Designing an antibody Fv against a Bacillales thioredoxin

This site on thioredoxin mixes charged and polar side chains with a few hydrophobic ones, spread over a helical stretch and the loops beside it. A binder has to cover the greasy parts while offering hydrogen-bond partners to any polar groups it shields from water.

Target sequence: METWTREQWETVMHDSSKALFYLYTPICGTCMVASKMMEVIHAMRKSIPMGKADLNYIEDLAVDYQIESVPCLLIAEDGVIKEKIYAFQSVPHLLEKIG

Starting Fv: VH: QVQLQESGAELVRPGASVKLSCKASGYTFTRHTMNWVKQRPGQGLEWIGNILPVVDFINYNQKFKDKATLTVDKSSNTAYIQLSSPTSEDSAVYYCTRQDGYILYWGQGTTLTVSA VL: DIQLTQSPALMSASPGEKVTMTCSASSSVGYVYWYQQKPRSSPKPWIYLTNKLESGVPARFSGSGSGTSYSLTISSMEAEDAATYYCQQQSSDPLTFGGGTKLELK

Nothing here is measured in a lab: every structure and every effect is a computed prediction. HC and LC mark the binder's heavy and light chains, each numbered sequentially rather than by an antibody scheme, and residues with neither label belong to the target. Each variant is made from the incumbent, the best design so far, and compared with it.

What happens when HC Asn59 goes to Gln and HC Gln99 to Asn? HC Asn59, in CDR-H2, only grazes Ser47. HC Gln99, in CDR-H3, rests against Asp15 and hydrogen-bonds to its backbone.

Result: The pair is expected to hurt badly, and no reliable binding arrangement emerges. The shorter Asn may fail to reach the Asp15 backbone, but the two mutations cannot be judged separately.

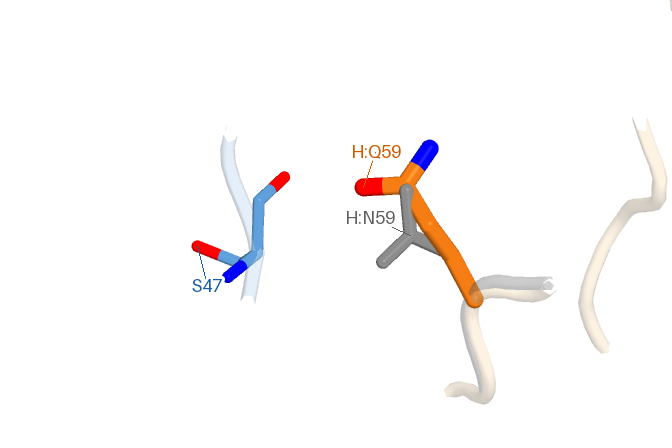
HC Asn59 to Gln near Ser47, overlaid on the earlier pose, with the old side chain gray, the new one orange and the target blue. Throughout, dashed lines are the polar contacts of just the one model drawn; the text goes by what most predictions agree on, which may be fewer bonds.

How do HC Val55 to Leu and HC Asp100 to Gly fare together? HC Val55, in CDR-H2, nestles against Trp4, Gln8 and Val12, while HC Asp100, in CDR-H3, hydrogen-bonds to His14.

Result: This variant is expected to hurt severely, and its placement on the target is uncertain. Gly has no side chain to offer His14, and Leu may fit the Trp4 patch less well. Either or both could be responsible.

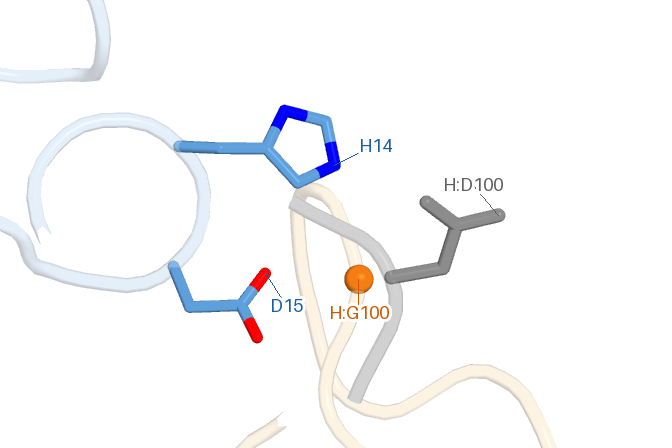
HC Asp100 to Gly beside His14 and Asp15, overlaid on the earlier pose.

What does HC Tyr102 to Lys do? This CDR-H3 tyrosine lies against Asp78 and hydrogen-bonds to the backbone of Asp78 and Gly79.

Result: Little change is expected, so the incumbent stays. The lysine forms a salt bridge with Asp78 and touches Ser17, and HC Asn59 settles against Ser47. However, HC Asp100 loses its bond to His14, HC Gly101 its bond to Asp15, and HC Thr33 its packing on Asp15. Gains and losses appear to cancel.

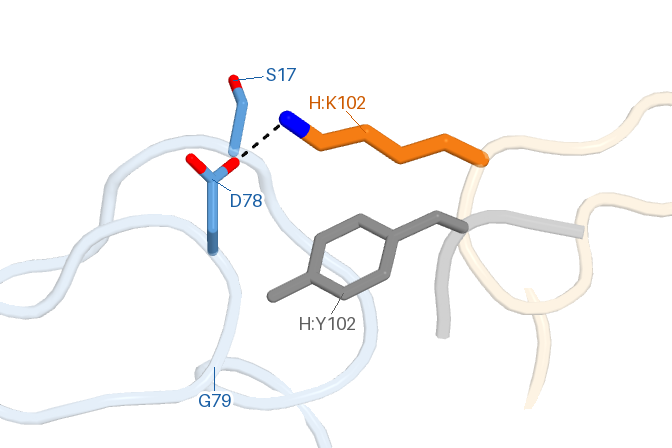
HC Tyr102 to Lys with Ser17, Asp78 and Gly79.

What about HC Gly101 to Ser? The backbone of this CDR-H3 glycine hydrogen-bonds to His14 and Asp15.

Result: On its own, this mutation is expected to hurt greatly, leaving no dependable model of the complex. Even a small side chain may crowd so close an approach, or disfavor a backbone shape that glycine adopts easily.

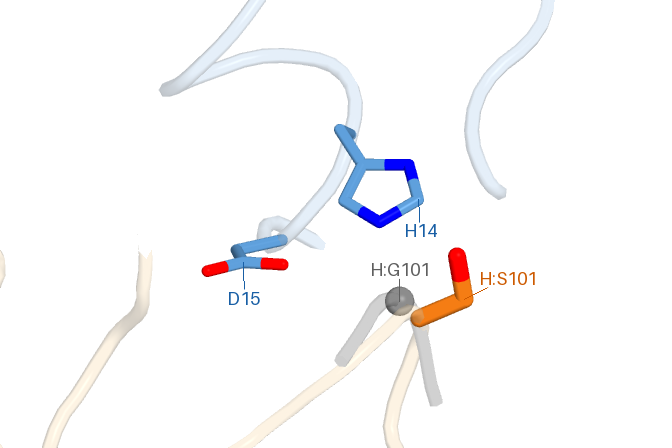
HC Gly101 to Ser beside His14 and Asp15, overlaid on the earlier pose.

What if HC Tyr102 to Lys is combined with LC Gln90 to Gly? The tyrosine contacts Asp78 and Gly79 as before, and LC Gln90, in CDR-L3, just brushes Ser17.

Result: The combination is expected to help, and it becomes the incumbent. HC Lys102 now hydrogen-bonds to the Asp15 backbone and to Ser17, lying against Ser16 and Ser17. The LC Gly90 backbone and LC Asp93 also bond to Ser17. Since the lysine alone makes no clear difference, removing the glutamine probably opens room for this network, though the glycine is not tested by itself.

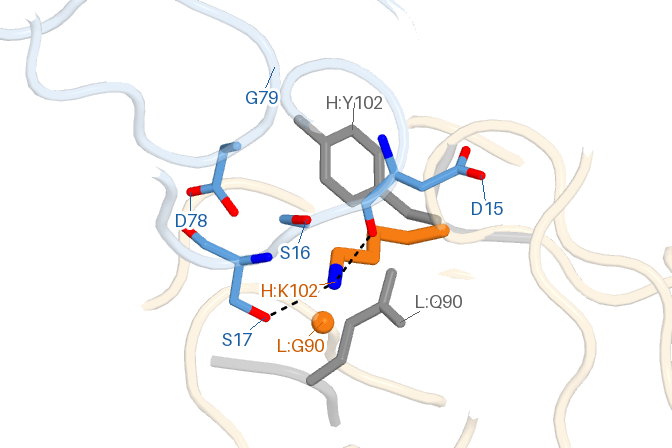
HC Tyr102 to Lys and LC Gln90 to Gly with Asp15, Ser16, Ser17, Asp78 and Gly79.

What follows from LC Gly90 to Trp? The glycine's backbone hydrogen-bonds to Ser17.

Result: Tryptophan is expected to hurt a great deal. It only skims Ser17, and LC Asp93 loses its bond there. HC Lys102 leaves Asp15 and Ser16 for a salt bridge with Asp78, the partner it has when LC position 90 is Gln. Bulk here seems to disrupt the Ser17 network, and the salt bridge does not compensate.

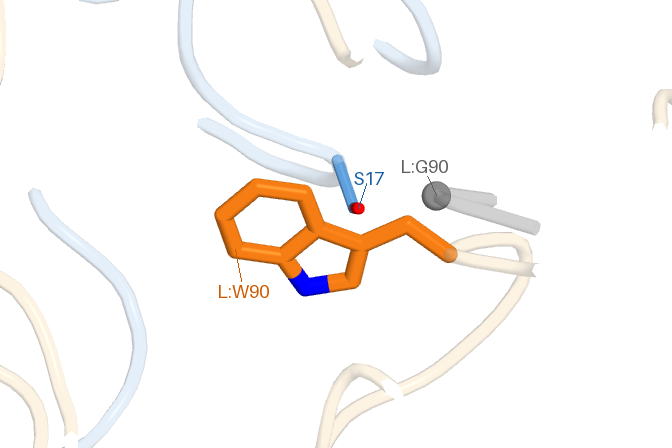
LC Gly90 to Trp beside Ser17.

How does the Fv respond to HC Val55 to Ile with HC Gly101 to Tyr? The valine sits against Trp4, Gln8 and Val12, and the glycine's backbone bonds to His14 and Asp15.

Result: Together they are expected to hurt heavily, and the predicted binding mode is unreliable. Given the serine result at HC position 101, the much larger tyrosine is the likely cause. The isoleucine's own effect remains unknown.

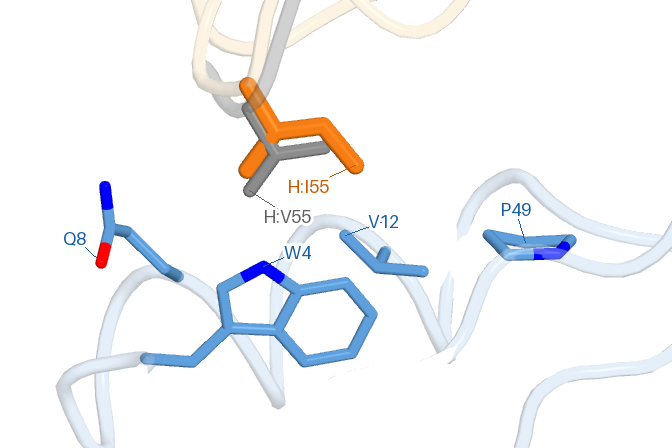
HC Val55 to Ile with Trp4, Gln8, Val12 and Pro49.

What is the effect of LC Val32 to Ser? This CDR-L1 valine makes no lasting contact with the target.

Result: Serine is expected to help, and the mutation is carried forward. It has no lasting contact either, so the contacts do not explain the gain. An indirect effect on the neighboring loops is possible.

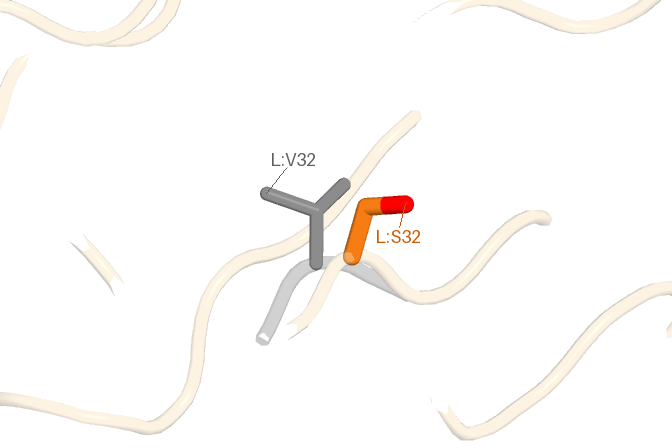
LC Val32 to Ser, with no target residue near enough to show.

What comes of LC Gly30 to Ser? This CDR-L1 glycine sits at the fringe of Asp78.

Result: No real difference is expected, and the glycine stays. The new serine hydrogen-bonds to Asp78, but LC Ser91 loses its own bond to that residue. One hydroxyl seems simply to replace another.

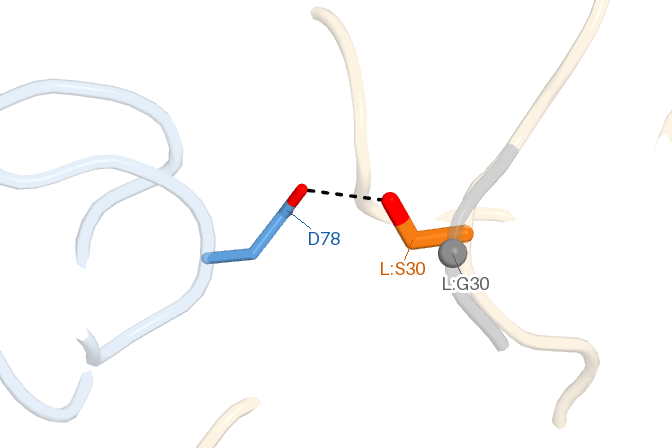
LC Gly30 to Ser beside Asp78.

How does HC Asn59 to Ser compare? The asparagine makes only glancing contact with Ser47.

Result: The effect is expected to be neutral, so the incumbent stands. Serine's contact with Ser47 is just as faint, suggesting that neither small polar residue contributes much here.

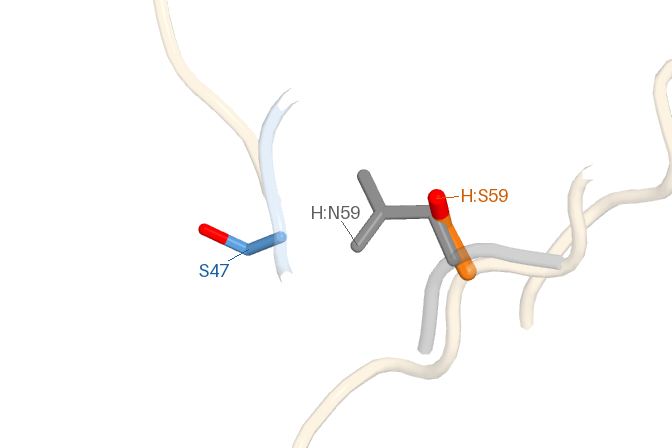
HC Asn59 to Ser near Ser47.

What happens with HC Pro53 to Ile? The proline lies within CDR-H2 but has no persistent contact with the target.

Result: This mutation is expected to help greatly, giving a new incumbent. The isoleucine also stays clear of the target, while neighboring HC Leu52 shifts its packing from Val12 to Pro49. Removing proline's backbone constraint may let the loop seat better, though the contacts alone do not account for so large a gain.

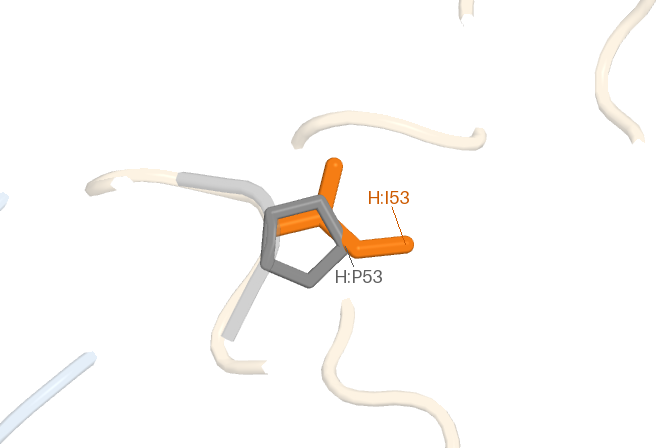
HC Pro53 to Ile, with no target residue near enough to show.

What does HC Phe57 to Asn do? This CDR-H2 ring lies across Ser47, Ile48 and Pro49.

Result: Asparagine is expected to hurt, and the phenylalanine stays. The new side chain barely reaches Pro49, and HC Leu52 regains contact with Val12. A small amide probably cannot replace the broad nonpolar face that covers this target loop.

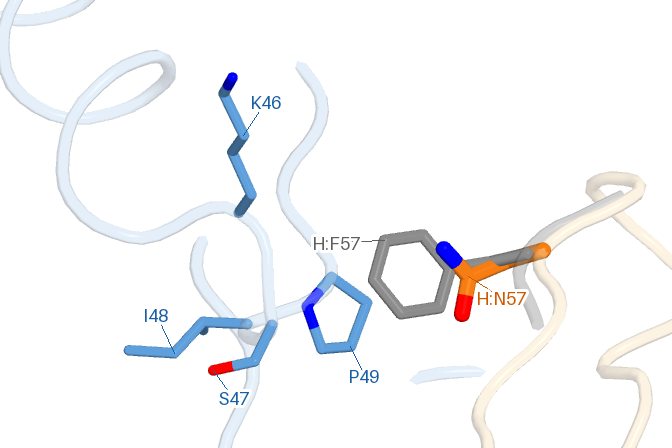
HC Phe57 to Asn with Lys46, Ser47, Ile48 and Pro49.

And LC Tyr31 to Leu? The tyrosine, in CDR-L1, lightly touches Asp78.

Result: The design is expected to do about as well as before, and the mutation is not kept. Leucine makes no sustained target contact, so the tyrosine's light touch appears dispensable.

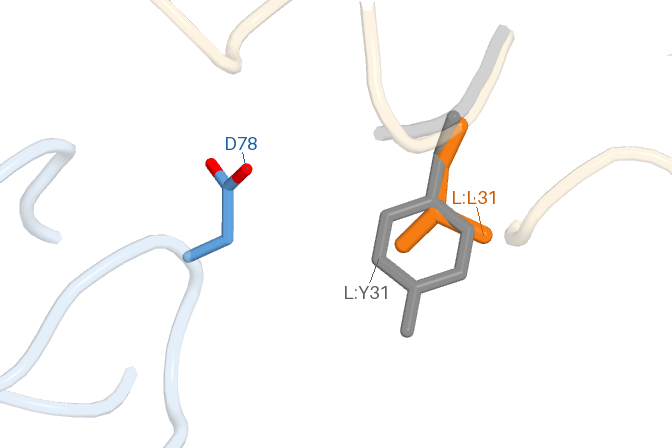
LC Tyr31 to Leu near Asp78.

What if LC Gly30 to Ser comes with LC Ser92 to Gln? The glycine grazes Asp78, and LC Ser92, in CDR-L3, grazes Ser17.

Result: The pair is expected neither to help nor to hurt, leaving the incumbent in place. LC Ser30 touches and hydrogen-bonds to Asp78, while LC Gln92 stays marginal to Ser17. A bond to Asp78 may earn little because water can already satisfy an exposed carboxylate.

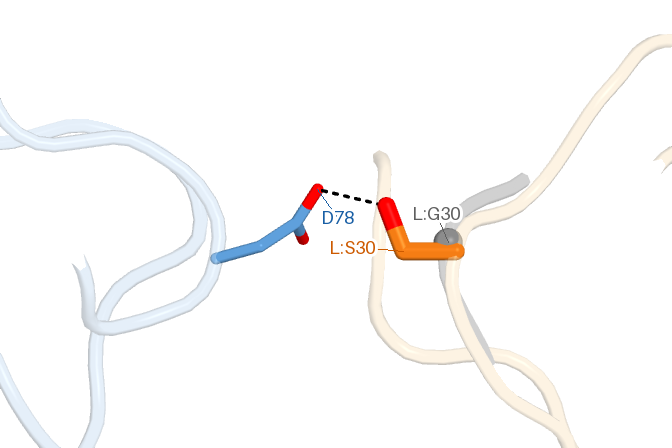
LC Gly30 to Ser beside Asp78, in the variant that also carries LC Ser92 to Gln.

How does HC Val54 to Phe fare? This CDR-H2 valine rests on Gln8 and Thr11, and its backbone hydrogen-bonds to Gln8.

Result: No appreciable change is expected, and the valine is retained. Phenylalanine keeps those contacts and extends to Glu7, while HC Leu52 picks up Val12. The position evidently has room, but a ring probably gains little against such polar neighbors.

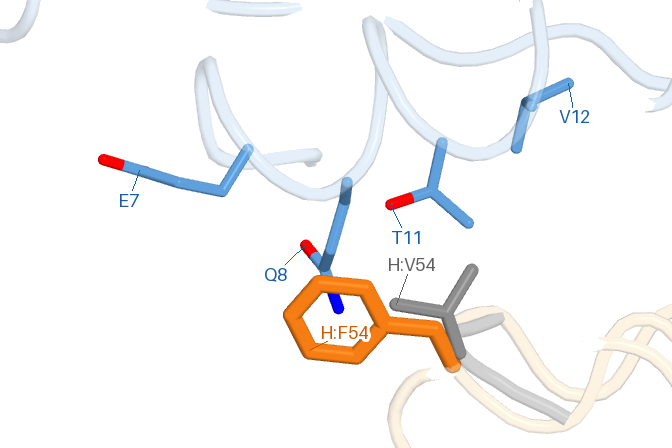
HC Val54 to Phe with Glu7, Gln8, Thr11 and Val12.

The best design overall carries HC Pro53 to Ile, HC Tyr102 to Lys, LC Val32 to Ser and LC Gln90 to Gly. It is expected to bind far better than the starting Fv, and its interface is predicted with confidence.

Final Fv: VH: QVQLQESGAELVRPGASVKLSCKASGYTFTRHTMNWVKQRPGQGLEWIGNILIVVDFINYNQKFKDKATLTVDKSSNTAYIQLSSPTSEDSAVYYCTRQDGKILYWGQGTTLTVSA VL: DIQLTQSPALMSASPGEKVTMTCSASSSVGYSYWYQQKPRSSPKPWIYLTNKLESGVPARFSGSGSGTSYSLTISSMEAEDAATYYCQQGSSDPLTFGGGTKLELK

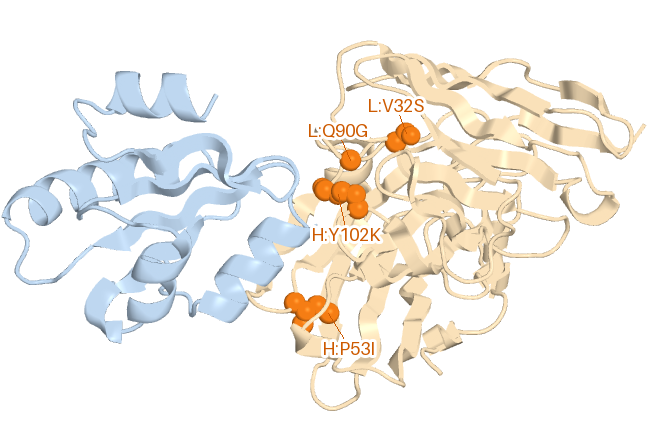
The final complex, with the target pale blue, the binder pale orange and side chains that differ from the start as orange spheres.

The predictions favor a close polar fit along His14 to Ser17. That means glycine at HC 101 for backbone bonds to His14 and Asp15, and lysine at HC 102 paired with glycine at LC 90, joined by LC Asp93 at Ser17. HC Thr33, HC Gln99 and HC Asp100 add hydrogen bonds to Asp15 or His14. At the edges, HC Arg31 pairs with Glu7 and LC Ser91 with Asp78. None of these supporting residues is tested alone.

The predictions also favor nonpolar cover from CDR-H2: a large ring at HC 57 over Ser47 to Pro49, HC Leu52 on Pro49, and Val or Phe at HC 54. HC Val55 covers Trp4 and Val12, though it is only ever changed alongside another residue. Away from the target, isoleucine is preferred to proline at HC 53 and serine to valine at LC 32.

They argue against a side chain at HC 101, bulk at LC 90 and a small polar residue at HC 57, and they show little reward for chasing extra bonds to Asp78.